The target is a ferritin-like domain-containing protein from Nocardioidaceae bacteria. The site is a largely helical surface that mixes hydrophobic side chains with small polar groups and an arginine, bordered by a loop.

Target sequence: MTPLQALQRTLAGEHAAVYVYGVLGGRVSLSREPELAGLLSTAYVVHRGRRDQLTAMVRAKGGDPVAAEVSYELPNAATTQAQLRSAALVTERRCSATYADMAGSTSRADRRWAVDALTDTAVRELGFGGRPDAYPGVAEL

The binder is a nanobody, which starts as: QVQLVESGGGLVQAEGSLRLSCLVSGDISILNNVGWYRQAPGKQREFVARILGADKLNYADSVRGRFTISKDNSKKTLYLQMGSLQPEDTAVYYCRLEFFGDYWGQGTQVTVSS

Predicted starting complex, target first:
Amino acid sequence: MTPLQALQRTLAGEHAAVYVYGVLGGRVSLSREPELAGLLSTAYVVHRGRRDQLTAMVRAKGGDPVAAEVSYELPNAATTQAQLRSAALVTERRCSATYADMAGSTSRADRRWAVDALTDTAVRELGFGGRPDAYPGVAEL
Amino acid sequence: QVQLVESGGGLVQAEGSLRLSCLVSGDISILNNVGWYRQAPGKQREFVARILGADKLNYADSVRGRFTISKDNSKKTLYLQMGSLQPEDTAVYYCRLEFFGDYWGQGTQVTVSS
């Protein structure tokens, strides 16, 4: 995978994450689940920021940033608060695998970006009820 | 239904200090993903400082060490303590809240005279 292809695949993953978190945010109960709502809103901010950063990185390599799809399939039915938390965890694990692949396919500033994202996502997985892995992202490979 | 109102702007001499406040009203009880942005005349709005999630602080390089962002959840208020102000800090300062919506205040003018 070329560095540009890795950036584009990672950007495509962020488009999916932004979509999923947008749906989860519309379904979370602020009154009953304020802690989960906080975690979901923070994840939404983070993934939108990553999307924008990757868009700029693709353009800096002379690429045309891949567009988002109209819609994406959710990891689960996302009808209960437990399902919202589980869908977020699955989304973060999918992103973790994508960041690990990007780190392996890039160097310098791009690799540093991927490693930072991988580290941050590992912490976010813990917030959604995941367990720490010795090698972030490997379990999803 | 969510409103942000800035206060504390004004005219100050170089090397002076100001404290900006942003009162958040409405149905949000958690001040997560809150921040300050500024826009100088003829320039694009730029990031100044934020609190990501509950407590992760980020600062623009141009203000690091001079500005301090903080919040008081019981008063639903976001603060920006600005020290060692320079003429380049002259701008309209906006507070922002990102909680599935994107909410901005009306802005408060800060003018730093040389």

Residues are numbered sequentially along each chain, not by an antibody convention. All structures and outcomes here are computed predictions, untested by experiment.

At the start, the binder's CDR1 loop places Ile30 against target Pro34, and Asn33 hydrogen-bonds to target Ser41 and Thr42. In CDR2, Leu52 rests on target Thr42, Val45 and Val46. In CDR3, Glu98 lies against target Val45, while Phe99 and Phe100 flank target Ser41. This design is the initial running best, and each candidate is built on the running best of the moment.

The first candidate changes aspartate 27 to glutamate and aspartate 55 to serine, a predicted gain for binding. In CDR1, Asp27 has no lasting contact, whereas the longer Glu27 just reaches target Leu30. Position 55, in CDR2, loses a negative charge but stays clear of the target. So faint a new contact explains little, and neither mutation can be credited alone. Both are carried forward.

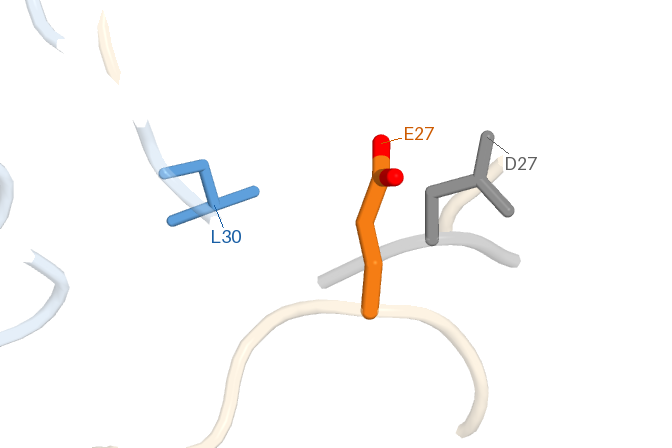
Aspartate 27 to glutamate beside target Leu30, with the old side chain gray, the new one orange and target residues blue. Throughout, dashed lines are the polar contacts of just the one model drawn; only those that persist from model to model count as bonds in the text.

Against the running best, leucine 52 to glutamine is predicted to be far weaker. Leu52 covers target Val45 and Val46, and with glutamine no reliable binding arrangement emerges. A polar amide is probably a poor cover for two valines, which offer it no side-chain hydrogen bonds.

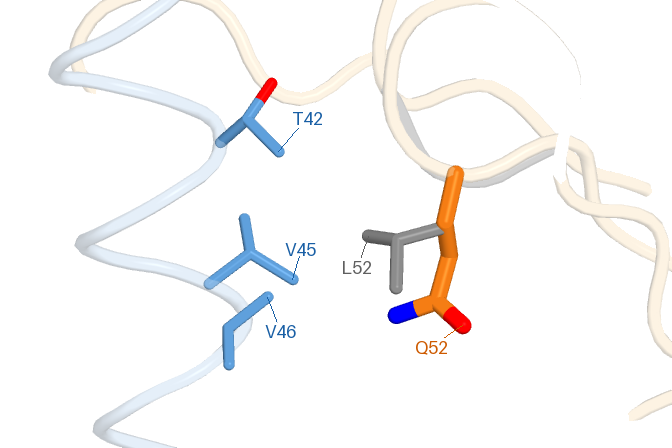
Leucine 52 to glutamine, laid onto the earlier design's pose, with target Thr42, Val45 and Val46.

The candidate with glycine 53 to proline and phenylalanine 99 to leucine is expected to bind much worse. Gly53 in CDR2 grazes target Thr42, and Phe99 lies across target Leu30, Ala37 and Ser41. The altered binder cannot be placed with confidence. Proline restricts the backbone and leucine lacks the ring's broad face, so either could be responsible.

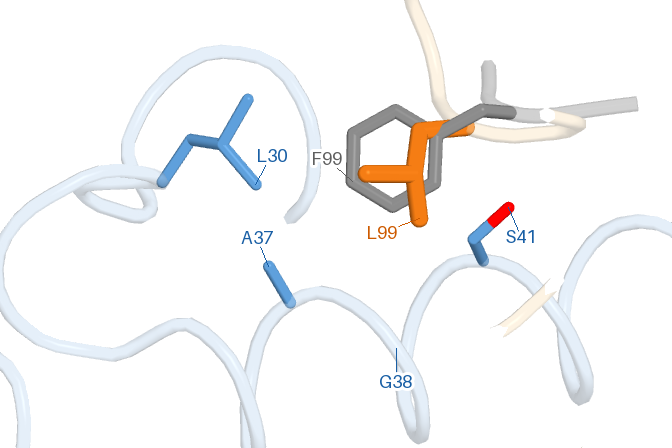
Phenylalanine 99 to leucine, with target Leu30, Ala37, Gly38 and Ser41.

Carrying glycine 53 to proline alone, the binder is predicted to attach far less firmly. The light touch on target Thr42 gives way to an uncertain placement of the whole binder. Proline therefore suffices for the previous loss, leaving the effect of Leu99 unknown. The loop may need glycine's backbone freedom or its small size.

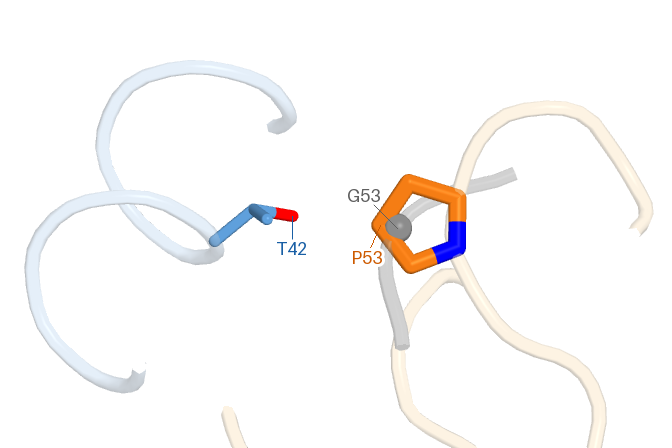
Glycine 53 to proline beside target Thr42.

With glutamate 27 to leucine and asparagine 33 to glutamine, the modelled complex appears much less stable than the running best. Glu27 only brushes target Leu30, but Asn33 hydrogen-bonds to target Ser41 and Thr42 and packs against Thr42 and Val45. The candidate has no dependable pose. Glutamine's extra methylene may push the amide past its partners, though Leu27 could also contribute.

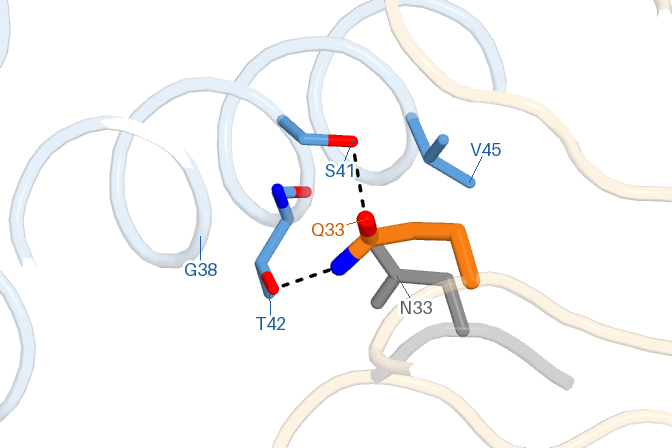
Asparagine 33 to glutamine, with target Gly38, Ser41, Thr42 and Val45.

When glycine 53 to serine is tried with phenylalanine 100 to methionine, predicted binding drops sharply. Phe100 sits against target Gly25, Leu40, Ser41 and Tyr44, where the absence of a side chain at Gly25 lets a ring approach the helix closely. Flexible methionine may fill this space poorly, and serine may crowd the approach to target Thr42. With no trustworthy pose, the causes cannot be separated.

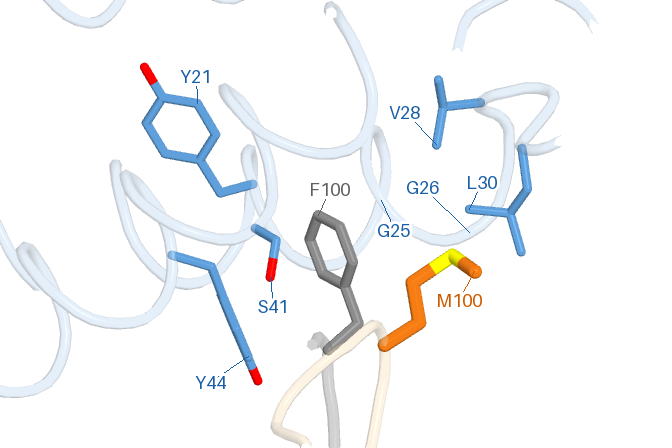
Phenylalanine 100 to methionine, with target residues including Gly25, Ser41 and Tyr44.

Glutamate 98 to aspartate counts as a predicted win for binding. Glu98 packs against target Val45; Asp98 keeps that contact and adds a salt bridge to target Arg48. The charge is unchanged, so the benefit probably comes from the shorter side chain positioning its carboxylate better. Binder Ile30 also settles back against target Pro34. Asp98 joins the running best.

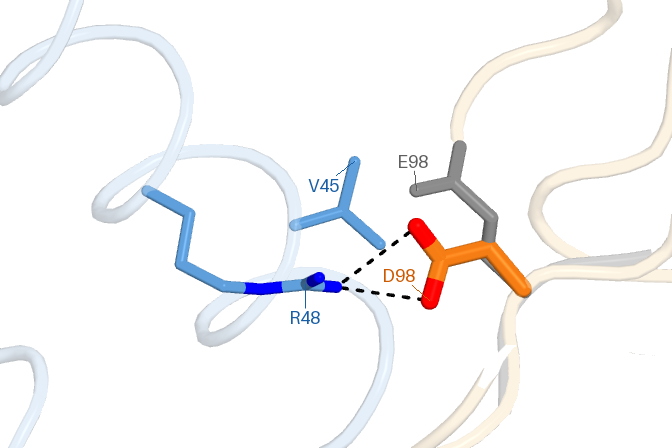
Glutamate 98 to aspartate, with target Val45 and Arg48.

Compared with the running best, isoleucine 30 to leucine with asparagine 32 to aspartate is computed to be far weaker. Binder position 30 loses its hold on target Pro34, while Asp32 skims target Gly38 and Thr42 just as Asn32 does. A new hydrogen bond from the backbone of binder Asp98 to target Ser41 does not compensate. The added negative charge may be unwelcome in the neighbourhood of target Glu35.

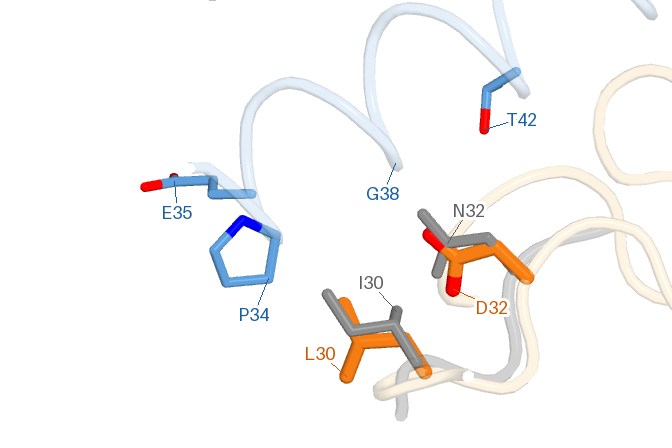
Isoleucine 30 to leucine and asparagine 32 to aspartate, with target Pro34, Glu35, Gly38 and Thr42.

The candidate with only isoleucine 30 to leucine is predicted to bind worse. Leucine packs against target Pro34 as isoleucine does, so the contacts do not explain the loss; isoleucine's branching near the backbone may suit the loop better. The milder decline suggests that Asp32 adds to the damage in the preceding pair.

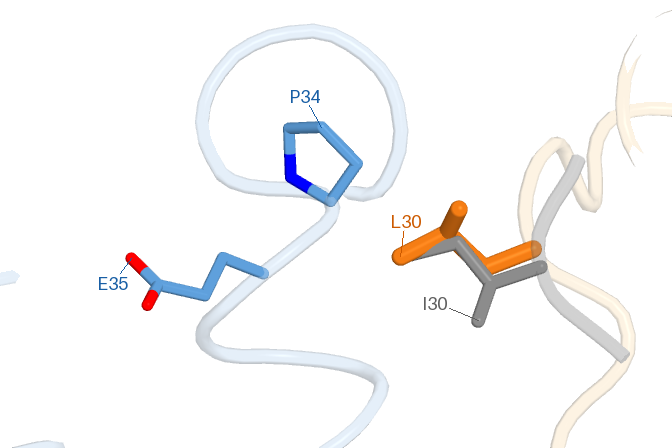
Isoleucine 30 to leucine, with target Pro34 and Glu35.

Carrying isoleucine 28 to valine and phenylalanine 99 to threonine, the binder is expected to hold on much less firmly. Ile28 in CDR1 packs against target Leu30, but the shorter valine falls away. Thr99 gives up the ring's packing on target Leu30, Ala37 and Ser41, and merely grazes Ser41 and Tyr44. Although binder Asn33 gains a hydrogen bond to the Ser41 backbone, both mutations uncover target Leu30, a plausible source of the loss.

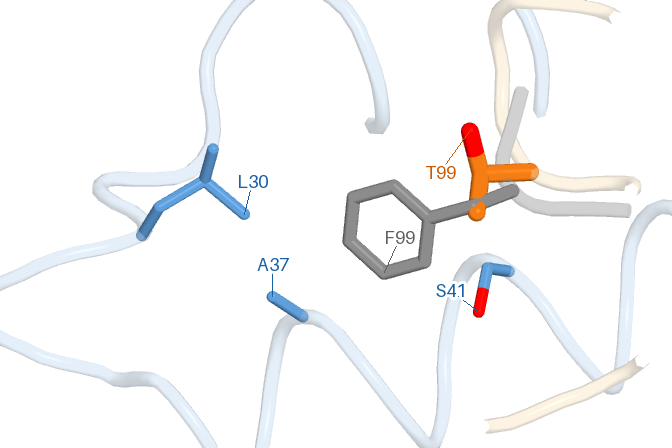
Phenylalanine 99 to threonine, with target Leu30, Ala37 and Ser41.

With asparagine 32 to isoleucine and phenylalanine 99 to tyrosine, the predicted complex appears more stable than the running best. Tyr99 preserves the aromatic packing on target Leu30, Ala37 and Ser41, and Ile32 keeps a light touch on target Gly38 and Thr42. The backbone of binder Asp98 gains a hydrogen bond to Ser41, while binder Ile30 leaves target Pro34 and now rests on target Leu30. The gain may reflect a subtle reseating of the loops and cannot be assigned to either mutation. Both are kept.

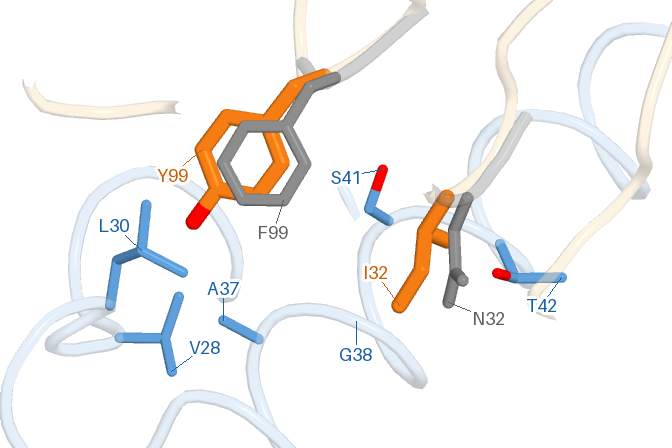
Phenylalanine 99 to tyrosine and asparagine 32 to isoleucine, with target residues including Leu30, Ala37, Gly38, Ser41 and Thr42.

On changing isoleucine 30 to serine, binding falls in the model. The small polar side chain loses contact with target Leu30, and binder Ile28 lets go of it too, although binder Ile32 moves against target Gly38. The isoleucines at 28 and 30 seem to work as a hydrophobic pair.

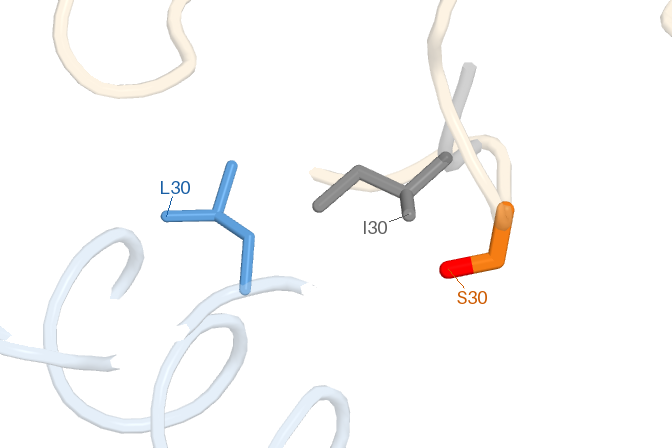
Isoleucine 30 to serine beside target Leu30.

Isoleucine 30 to phenylalanine with phenylalanine 100 to methionine amounts to a large predicted loss for binding. The original residues pack on target Leu30 and on the patch around target Gly25 and Tyr44, respectively, and their replacements yield no convincing pose. Met100 has now appeared in two heavy losses, but never alone, and a bulky ring at position 30 could itself disturb CDR1.

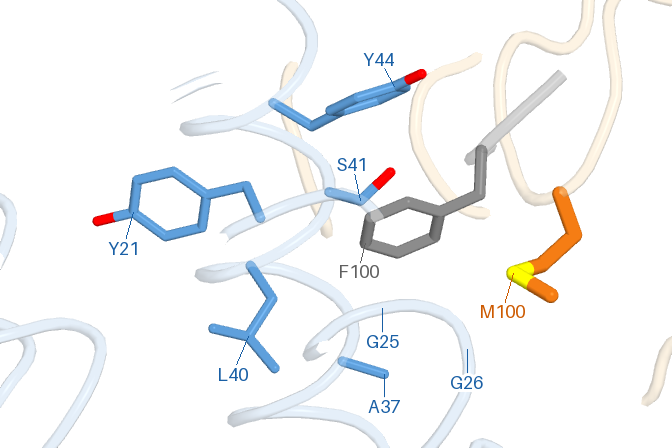
Phenylalanine 100 to methionine, with target residues including Gly25, Leu40, Ser41 and Tyr44.

Relative to the running best, arginine 50 to glutamate with aspartate 98 to alanine comes out far weaker in the prediction. Ala98 keeps the backbone hydrogen bond to target Ser41 but loses the Val45 packing and the Arg48 salt bridge. In CDR2, Glu50 loses arginine's slight contact with target Val45. Binder Ile32 gains packing on target Gly38, and binder Arg96 no longer sits near the like-charged target Arg48, yet neither makes up the deficit. The missing salt bridge is a likely cause, though the charge reversal at position 50 may also matter.

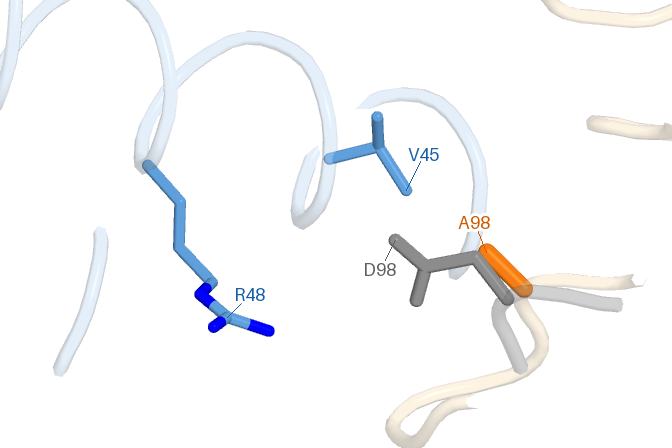
Aspartate 98 to alanine, with target Val45 and Arg48.

The candidate with arginine 50 to leucine and glycine 53 to phenylalanine binds much worse, according to the model. Phe53 finds new packing on target Gly38 and Leu39, and binder Asn33 gains a hydrogen bond to the backbone of target Ser41. However, Leu50 misses target Val45, binder Leu52 leaves target Val46, and binder Ile30 leaves target Leu30. The ring may win its contacts by displacing established ones, though its effect is not isolated.

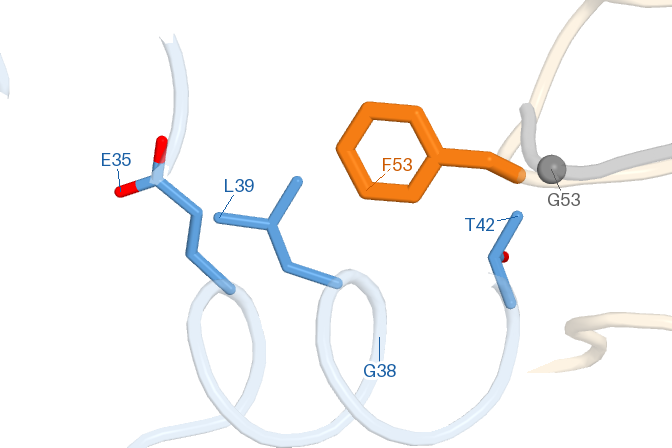
Glycine 53 to phenylalanine, with target Glu35, Gly38, Leu39 and Thr42.

Carrying leucine 52 to glutamine and glycine 53 to glutamate, the binder is predicted to attach far more loosely. Gln52 abandons target Thr42, Val45 and Val46, and binder Asn33 loses its hydrogen bond to target Ser41. Glu53 packs on Thr42 and binder Ile32 on target Gly38, apparently a poor exchange. The result agrees with the earlier loss from Gln52 alone.

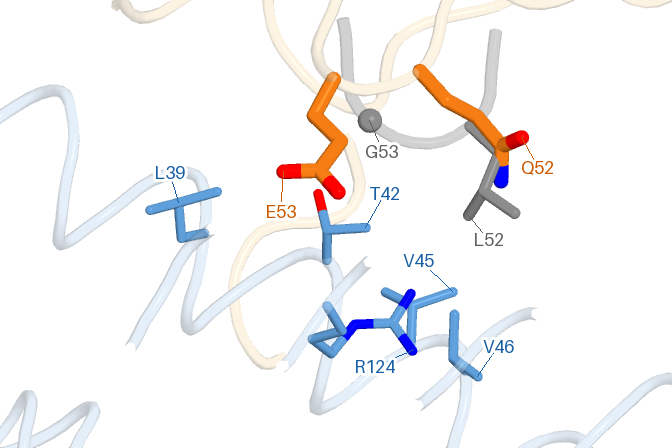
Leucine 52 to glutamine and glycine 53 to glutamate, with target residues including Thr42, Val45 and Val46.

With isoleucine 30 to asparagine, the computed complex appears much less stable than the running best. As with serine, binder positions 28 and 30 both lose target Leu30 while binder Ile32 meets target Gly38. A polar residue again seems unable to sustain this hydrophobic contact, though the contacts do not show why asparagine costs more.

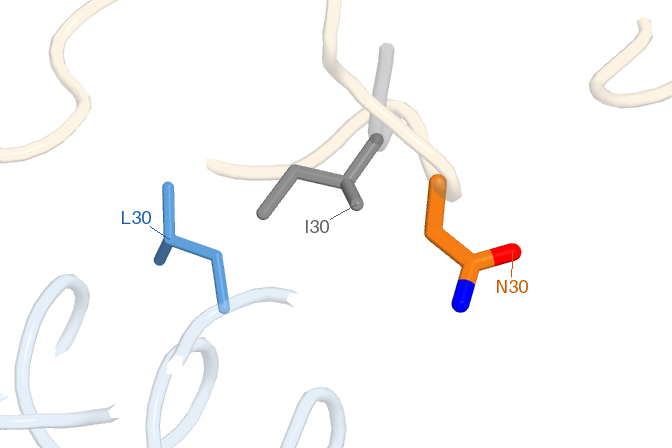
Isoleucine 30 to asparagine beside target Leu30.

The best design overall combines aspartate 27 to glutamate, asparagine 32 to isoleucine, aspartate 55 to serine, glutamate 98 to aspartate and phenylalanine 99 to tyrosine. It is predicted to bind far better than the starting nanobody, with a confidently modelled interface.

Its sequence is: QVQLVESGGGLVQAEGSLRLSCLVSGEISILINVGWYRQAPGKQREFVARILGASKLNYADSVRGRFTISKDNSKKTLYLQMGSLQPEDTAVYYCRLDYFGDYWGQGTQVTVSS

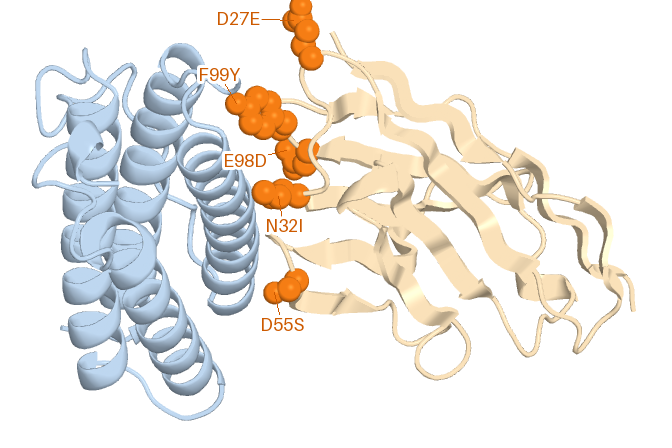
The whole final complex, with the target pale blue, the binder pale orange and side chains that differ from the start as orange spheres.

For this target, the predictions favor hydrophobic cover on either side of a small polar centre. Target Leu30 is best met by binder Ile28, Ile30 and an aromatic ring at 99, while Leu52 covers target Val45 and Val46. Between them, binder Asn33 hydrogen-bonds to target Ser41 and Thr42, and Phe100 lies against target Gly25, Leu40, Ser41 and Tyr44. Aspartate is preferred to glutamate at 98, where it pairs with target Arg48 despite the nearby positive charge of binder Arg96. Glu27, Ile32, Ser55 and Tyr99 are supported only as the pairs in which they arrive.

The predictions argue most directly against glutamine at 52, proline at 53 and replacing Ile30, whether with a polar residue or even with leucine. Combined mutations also caution against any other side chain at 53, a negative charge at 32, lengthening Asn33, shortening Ile28, replacing Arg50, removing the acid at 98 and giving up either aromatic ring. The favored changes leave the existing packing largely intact and refine the fit around it.